Client: My target is a hydrogenase maturation protease from Planctomycetota: MKSGALDHLILVVVGASLRGEMMDRPLGYRIADEIRQRLGKTSLWQTLVISDVLYLNDQRLTCLPTVSIGGPGVNNLAGVLYRELSPVLTVDGVLVVQMDPDQQDHRCSLWGMNHEQTVEALELFLKLGHLDHFLAGVTGQTQVK

The starting minibinder is: QDYTFEELAQLDLDTLIELYLEKLQQNYGMSEEQAQEFLAEFEDMDDEDRHDLLVEVIQNIMLEKKTIDKFFN

The two are predicted to dock like this:
């Protein structure tokens, strides 16, 4: 239970650099759309796409459920989460999906060694039901499409 | 200073560059040196592409901070 904070905000975090803005922010918008579709248009939950620099410099944000996309070279949050979360999926050391399987930590991280592989990590995150698992943990409810 | 998307799109490139450096420092807390490093990533683009991307990126910086502040106020 979050005291004194917004109870219904999910963050999607991308790198603030030009590469993060050009390549990964569109993926961030795609994740936000996938979240909104799963939660439905009557949901109280809102989803925002923000930069890693804003996220890391505002302590109010670090307690919120978060999906980070883009590797540590372009997204500093990915670097932090690499040390703090266990992988739930790796493919030959080139794709990374990290998420707390017990959903006590509501942060997750998606990336690959290049942009194409970051897209593949996102596709697997969606296809294998990891986003659904994340949202169930965050909201306490199984999602209805 | 708040700009609409239309107002940003009407600014010339030199003005957008200065605004980008300003917003990186104000909204993200970067030093001038850090902000210049971010700006350097635009150097390999033609002016039209730089203009359009700067408009979009500046808008994102301004809107995300404003939106986040509203959620906590």

How does it sit?

Consultant: Every structure and effect on binding here is computed, not measured. The binder's fourth helix runs along the target, from L53 against target L18 and M22, through E64 in a salt bridge with target R25, to F71 and F72 near target L48 and L61. Its third helix covers target A16, S17 and L18. From its second helix, Y28 rests on target S51, V53 and L54.

Client: Binder L53, in the fourth helix, touches target L18 and M22. Does L53→D make a better binder?

Consultant: Yes, it is predicted to, and this mutant becomes the working design. The aspartate keeps both contacts. Elsewhere, binder E41 gains a salt bridge and a hydrogen bond with target R19, and binder E56 reaches target M22. Extra negative charge may suit the area near that arginine, though the aspartate forms no salt bridge itself.

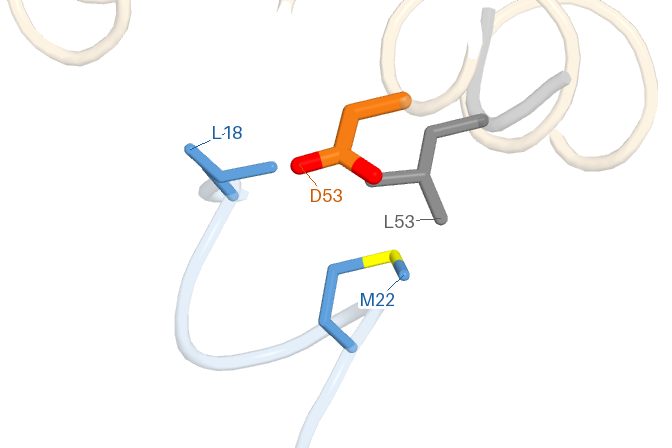
L53→D beside target L18 and M22, with the old side chain gray, the new one orange and target residues blue. Only one of the repeated predictions is pictured each time, with dashes for its possible hydrogen bonds; the text follows the consensus of the predictions, so the two can differ.

Client: Binder M45, in a loop, grazes target L18, and binder V57, in the fourth helix, rests on target E21. Would you expect M45→Y with V57→A to help engagement?

Consultant: No, they should hinder it severely, so neither is kept. The prediction finds no reliable placement for the binder, leaving no new contacts to interpret. Added bulk at 45 or lost bulk at 57 could be responsible.

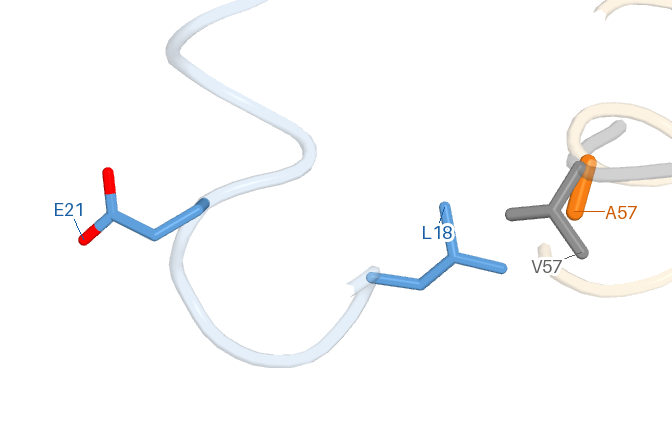
V57→A beside target L18 and E21.

Client: At the end of the fourth helix, F71 touches target L9, Q46 and L48, and F72 touches target L6, R60 and L61. Do F71→V and F72→L push affinity up or down?

Consultant: Up, by prediction, and both join the working design. The leucine keeps the same partners, the valine only brushes its neighbours, and binder I68 gains target L54. Smaller hydrophobic side chains may let the helix settle more comfortably, but neither swap can take the credit alone.

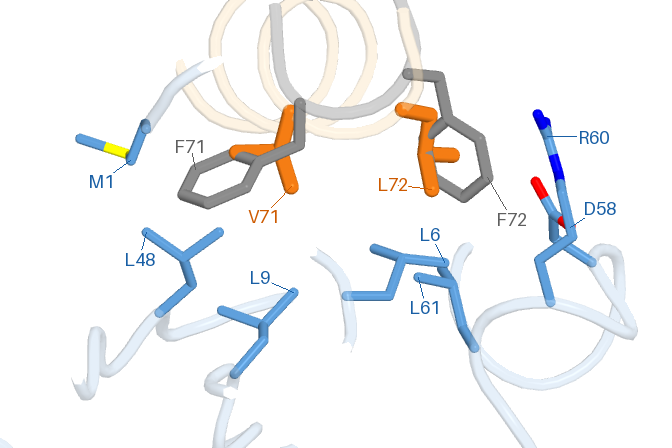
F71→V and F72→L among target M1, L6, L9, L48, D58, R60 and L61.

Client: Binder T67, on that same helix, lies against target L48. Is T67→E likely to be harmful?

Consultant: No, it is predicted to be beneficial, so it stays. The glutamate still touches target L48, and binder V71 now settles there too, while binder I68 leaves target I50. No new salt bridge explains the gain; glutamate may simply favor a helix more than threonine does.

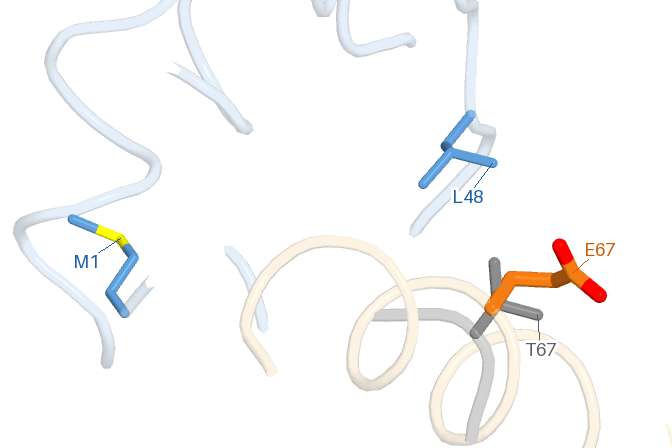
T67→E beside target M1 and L48.

Client: Binder A9, in the first helix, has no lasting target contact, while V57 rests on target E21. Is the mutant with A9→E and V57→A a better binder?

Consultant: No, it is predicted to be far poorer, and is dropped. The glutamate stays clear of the target, and the alanine gives up target E21, only skimming M22. Both mutants containing V57→A fare badly, suggesting that valine's bulk matters, though neither isolates it.

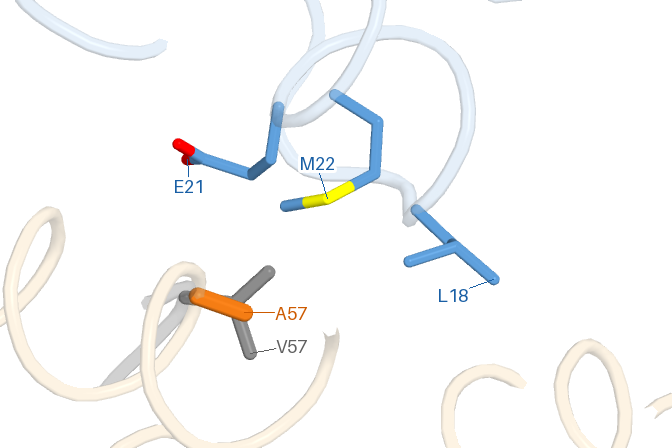
V57→A beside target L18, E21 and M22.

Client: Binder Y28 hydrogen-bonds to target S51, lies on target S51, V53 and L54, and bonds through its backbone to target N57. Would Y28→F help engagement?

Consultant: No, it should hinder it, so tyrosine stays. Phenylalanine preserves the packing and the backbone bond but loses the hydrogen bond to target S51. The two residues differ only by a hydroxyl, so that group probably contributes.

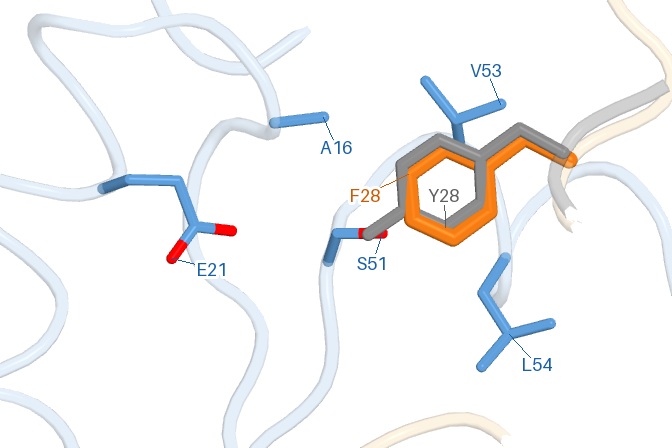
Y28→F among target A16, E21, S51, V53 and L54.

Client: Binder E37, in the third helix, makes no lasting contact with the target. Which way does E37→K move affinity?

Consultant: Neither way, the prediction suggests, and the working design is unchanged. Lysine makes no steady contact either, so the reversed charge is probably too distant to matter.

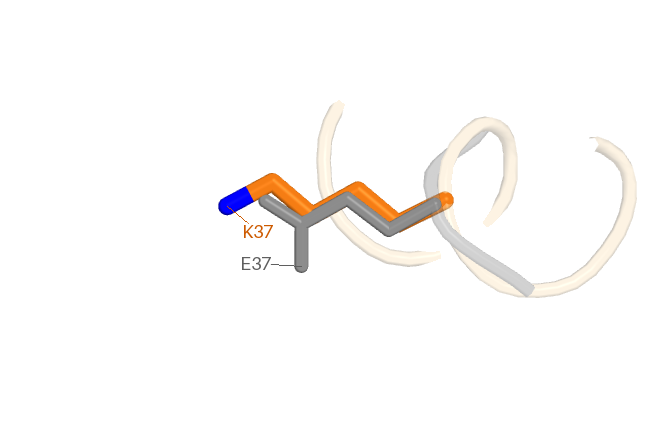
E37→K, with no target residue close enough to be drawn.

Client: Binder Y28 sits on target S51, V53 and L54, and binder F42, in the third helix, on target L18. Are Y28→T and F42→W likely to do harm?

Consultant: Yes, the predicted harm is large, and both are discarded. Threonine touches target V53 and N57 but loses S51, L54 and both hydrogen bonds. Tryptophan still meets target L18, though binder E41 no longer lies against it. Threonine's short reach is a plausible cause, and tryptophan's bulk may add to it.

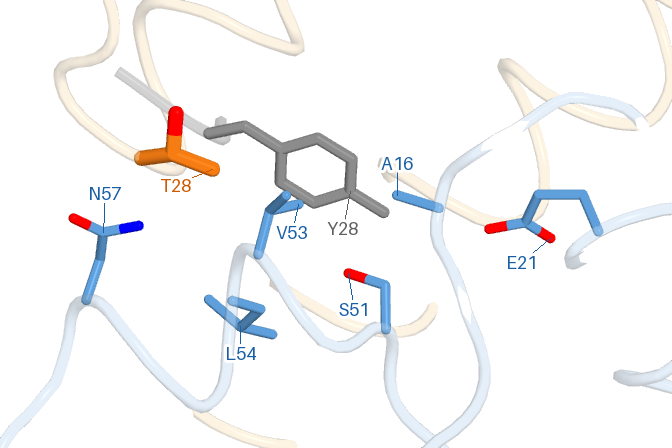
Y28→T among target A16, E21, S51, V53, L54 and N57.

Client: Binder N60, in the fourth helix, hydrogen-bonds to target E21 and touches R25, while binder L72 touches target L6 and R60. Do N60→S and L72→S give a better binder?

Consultant: No, a much poorer one by prediction, so neither is kept. Serine at 60 retains the hydrogen bond but packs less against target E21. Serine at 72 hydrogen-bonds to target R60 and abandons L6. Polar bonds from small side chains apparently cannot replace the lost packing.

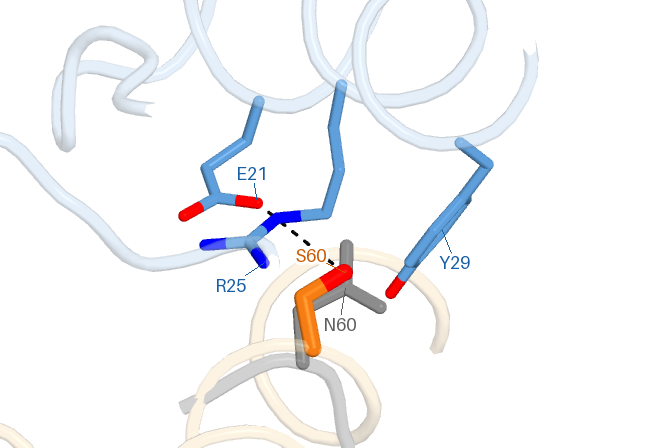
N60→S beside target E21, R25 and Y29.

Client: Binder E56, also in the fourth helix, touches target M22, and L72 still meets target L6 and R60. Would you expect E56→Y with L72→D to help engagement?

Consultant: No, they should hinder it, and are set aside. Tyrosine adds a hydrogen bond to the backbone of target E21, and aspartate forms a salt bridge with target R60. However, binder K65 comes near that same arginine, like charge to like, and binder V71 leaves target L48. Position 72 may prefer a hydrophobic residue, although the tyrosine could share the blame.

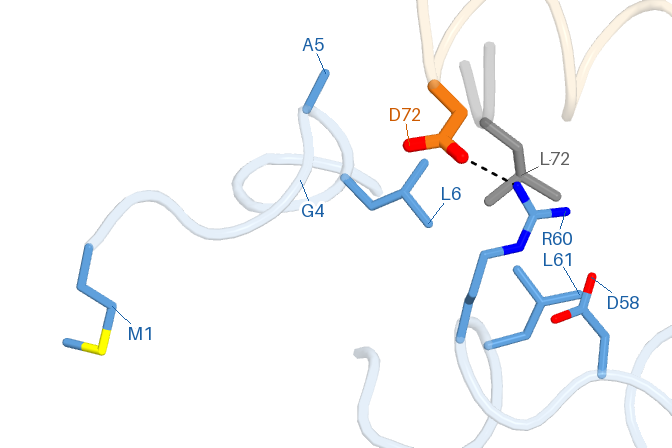
L72→D among target M1, G4, A5, L6, D58, R60 and L61.

Client: Binder M30, in a loop, just brushes target V53, and binder F38, in the third helix, covers target A16 and S17. Do M30→A and F38→L send affinity up or down?

Consultant: Predicted affinity goes up, and both enter the working design. Leucine keeps the same partners, and alanine skims target V53 and N57. Binder Y28 now hydrogen-bonds to target R25 instead of S51, and the backbone of binder G29 bonds to target N57. Binder E64 loses a bond to target S51 but escapes the like charge of target E21. Together, the smaller side chains may allow a better seating.

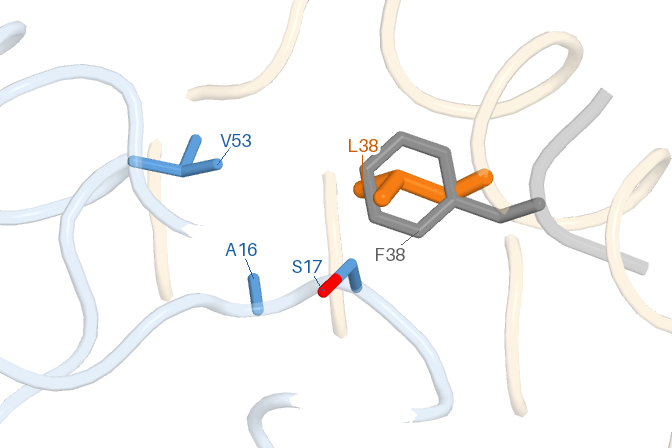
F38→L beside target A16, S17 and V53.

Client: Binder E56 touches target M22, and binder V71 touches target Q46 and L48. Are E56→K and V71→T likely to be harmful?

Consultant: No, they are predicted to be neutral, and the working design stands. Both new residues keep the old contacts. Threonine is shaped much like valine, and methionine has no charge to distinguish lysine from glutamate, which may explain the tolerance.

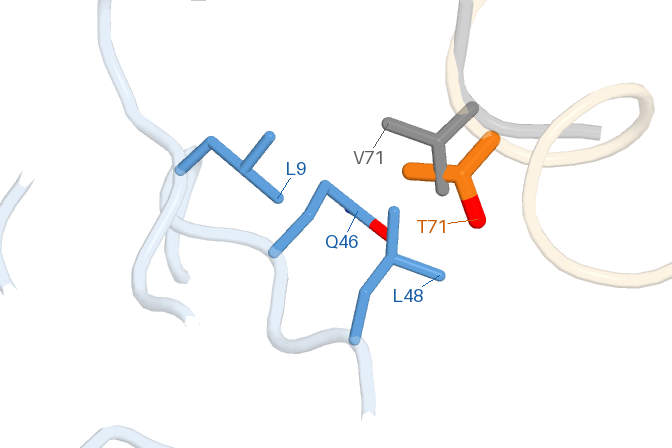
V71→T beside target L9, Q46 and L48.

Client: Binder L38 covers target A16 and S17. Binder E64 forms a salt bridge with target R25, touches I50 and hydrogen-bonds to the S51 backbone. Do L38→A and E64→I make a better binder?

Consultant: No, the mutant is predicted to be far poorer and goes no further. Alanine loses steady contact, and isoleucine merely leans on target R25, unable to make either polar bond. Binder Y28 and N60 also lose their hold on that arginine. The broken network is a likely cause, though the gap at 38 may count too.

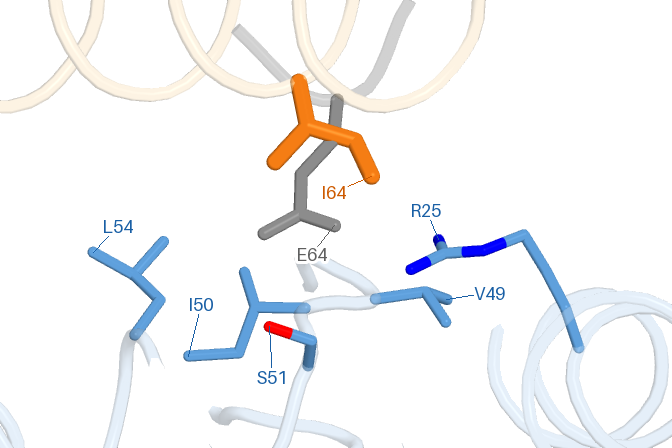
E64→I among target R25, V49, I50, S51 and L54.

Client: With binder E56 on target M22 and V71 on target Q46 and L48, would E56→V and V71→A help engagement?

Consultant: No, predicted engagement seems unaffected, so neither is adopted. Valine still meets target M22, while alanine touches target L48 and bonds through its backbone to Q46. Both positions appear forgiving, unless the swaps offset each other.

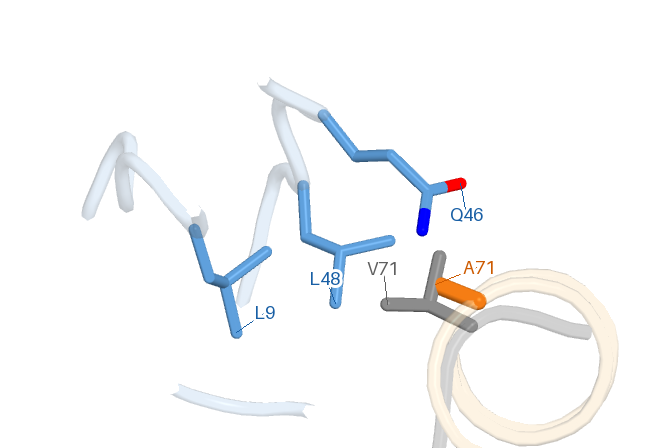
V71→A beside target L9, Q46 and L48.

Client: Binder Y28 now bonds to target R25 while lying on S51, V53 and L54, and binder F42 touches target L18. Do Y28→T and F42→K push affinity up or down?

Consultant: Down, in the prediction, so both aromatic residues stay. Threonine keeps target V53 and L54 but reaches neither R25 nor S51. Lysine hardly meets target L18, and binder D53 loses it too. Threonine's hydroxyl is probably too close to the backbone to replace tyrosine's, and lysine is a poor cover for leucine.

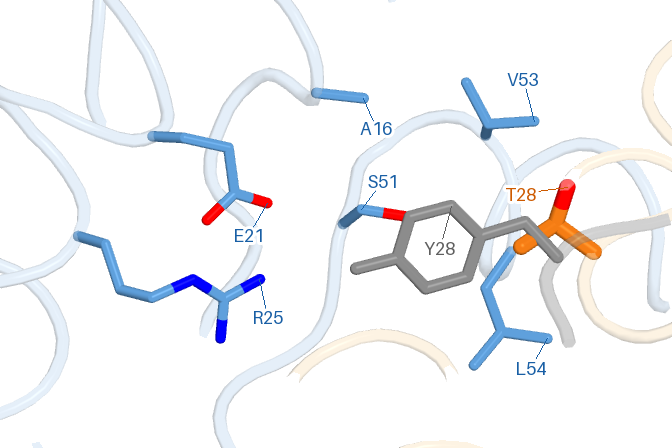
Y28→T among target A16, E21, R25, S51, V53 and L54.

Client: Binder Q34, in the third helix, lightly touches target V53 and N57. Is Q34→L likely to be harmful?

Consultant: No, it is expected to be neutral, and is not kept. Leucine sits more firmly on target V53, but binder D53 loses target L18, so the changes may cancel.

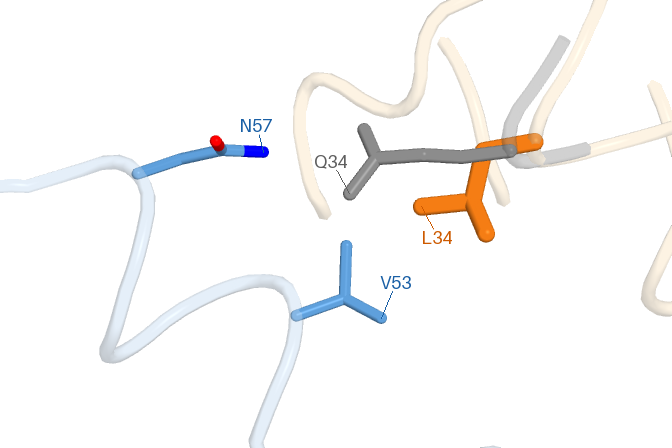
Q34→L beside target V53 and N57.

Client: Which design comes out best overall?

Consultant: The one carrying M30→A, F38→L, L53→D, T67→E, F71→V and F72→L. It is predicted to bind far better than the start, with a confidently modelled interface.

Its sequence is: QDYTFEELAQLDLDTLIELYLEKLQQNYGASEEQAQELLAEFEDMDDEDRHDDLVEVIQNIMLEKKEIDKVLN

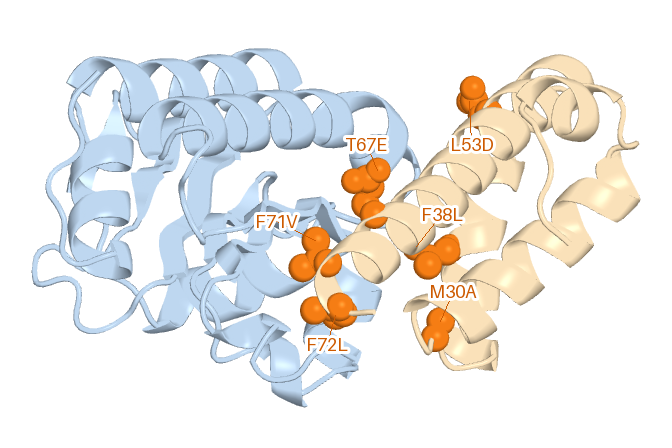
The whole final complex, with the target pale blue, the binder pale orange and side chains that differ from the start as orange spheres.

Client: So what does this target want from a binder?

Consultant: The predictions favor tyrosine at binder position 28, with its ring on target V53 and L54 and its hydroxyl free to bond. Around target E21 and R25, they favor valine at 57, asparagine at 60 and glutamate at 64. Target A16 to L18 is best covered by leucine at 38 and phenylalanine at 42, with alanine at 30 in the preceding loop. Acidic residues suit 53 and 67, and the fourth helix does best ending in a small residue at 71 and leucine at 72, against target L6. Positions 34, 37 and 56 look tolerant.

The predictions argue against removing the ring or hydroxyl at 28, shrinking 57 or 60, cutting 38 to alanine, making 64 hydrophobic, placing tryptophan or lysine at 42, or making 72 polar. Apart from the hydroxyl, those warnings come from paired swaps, so each is less certain on its own.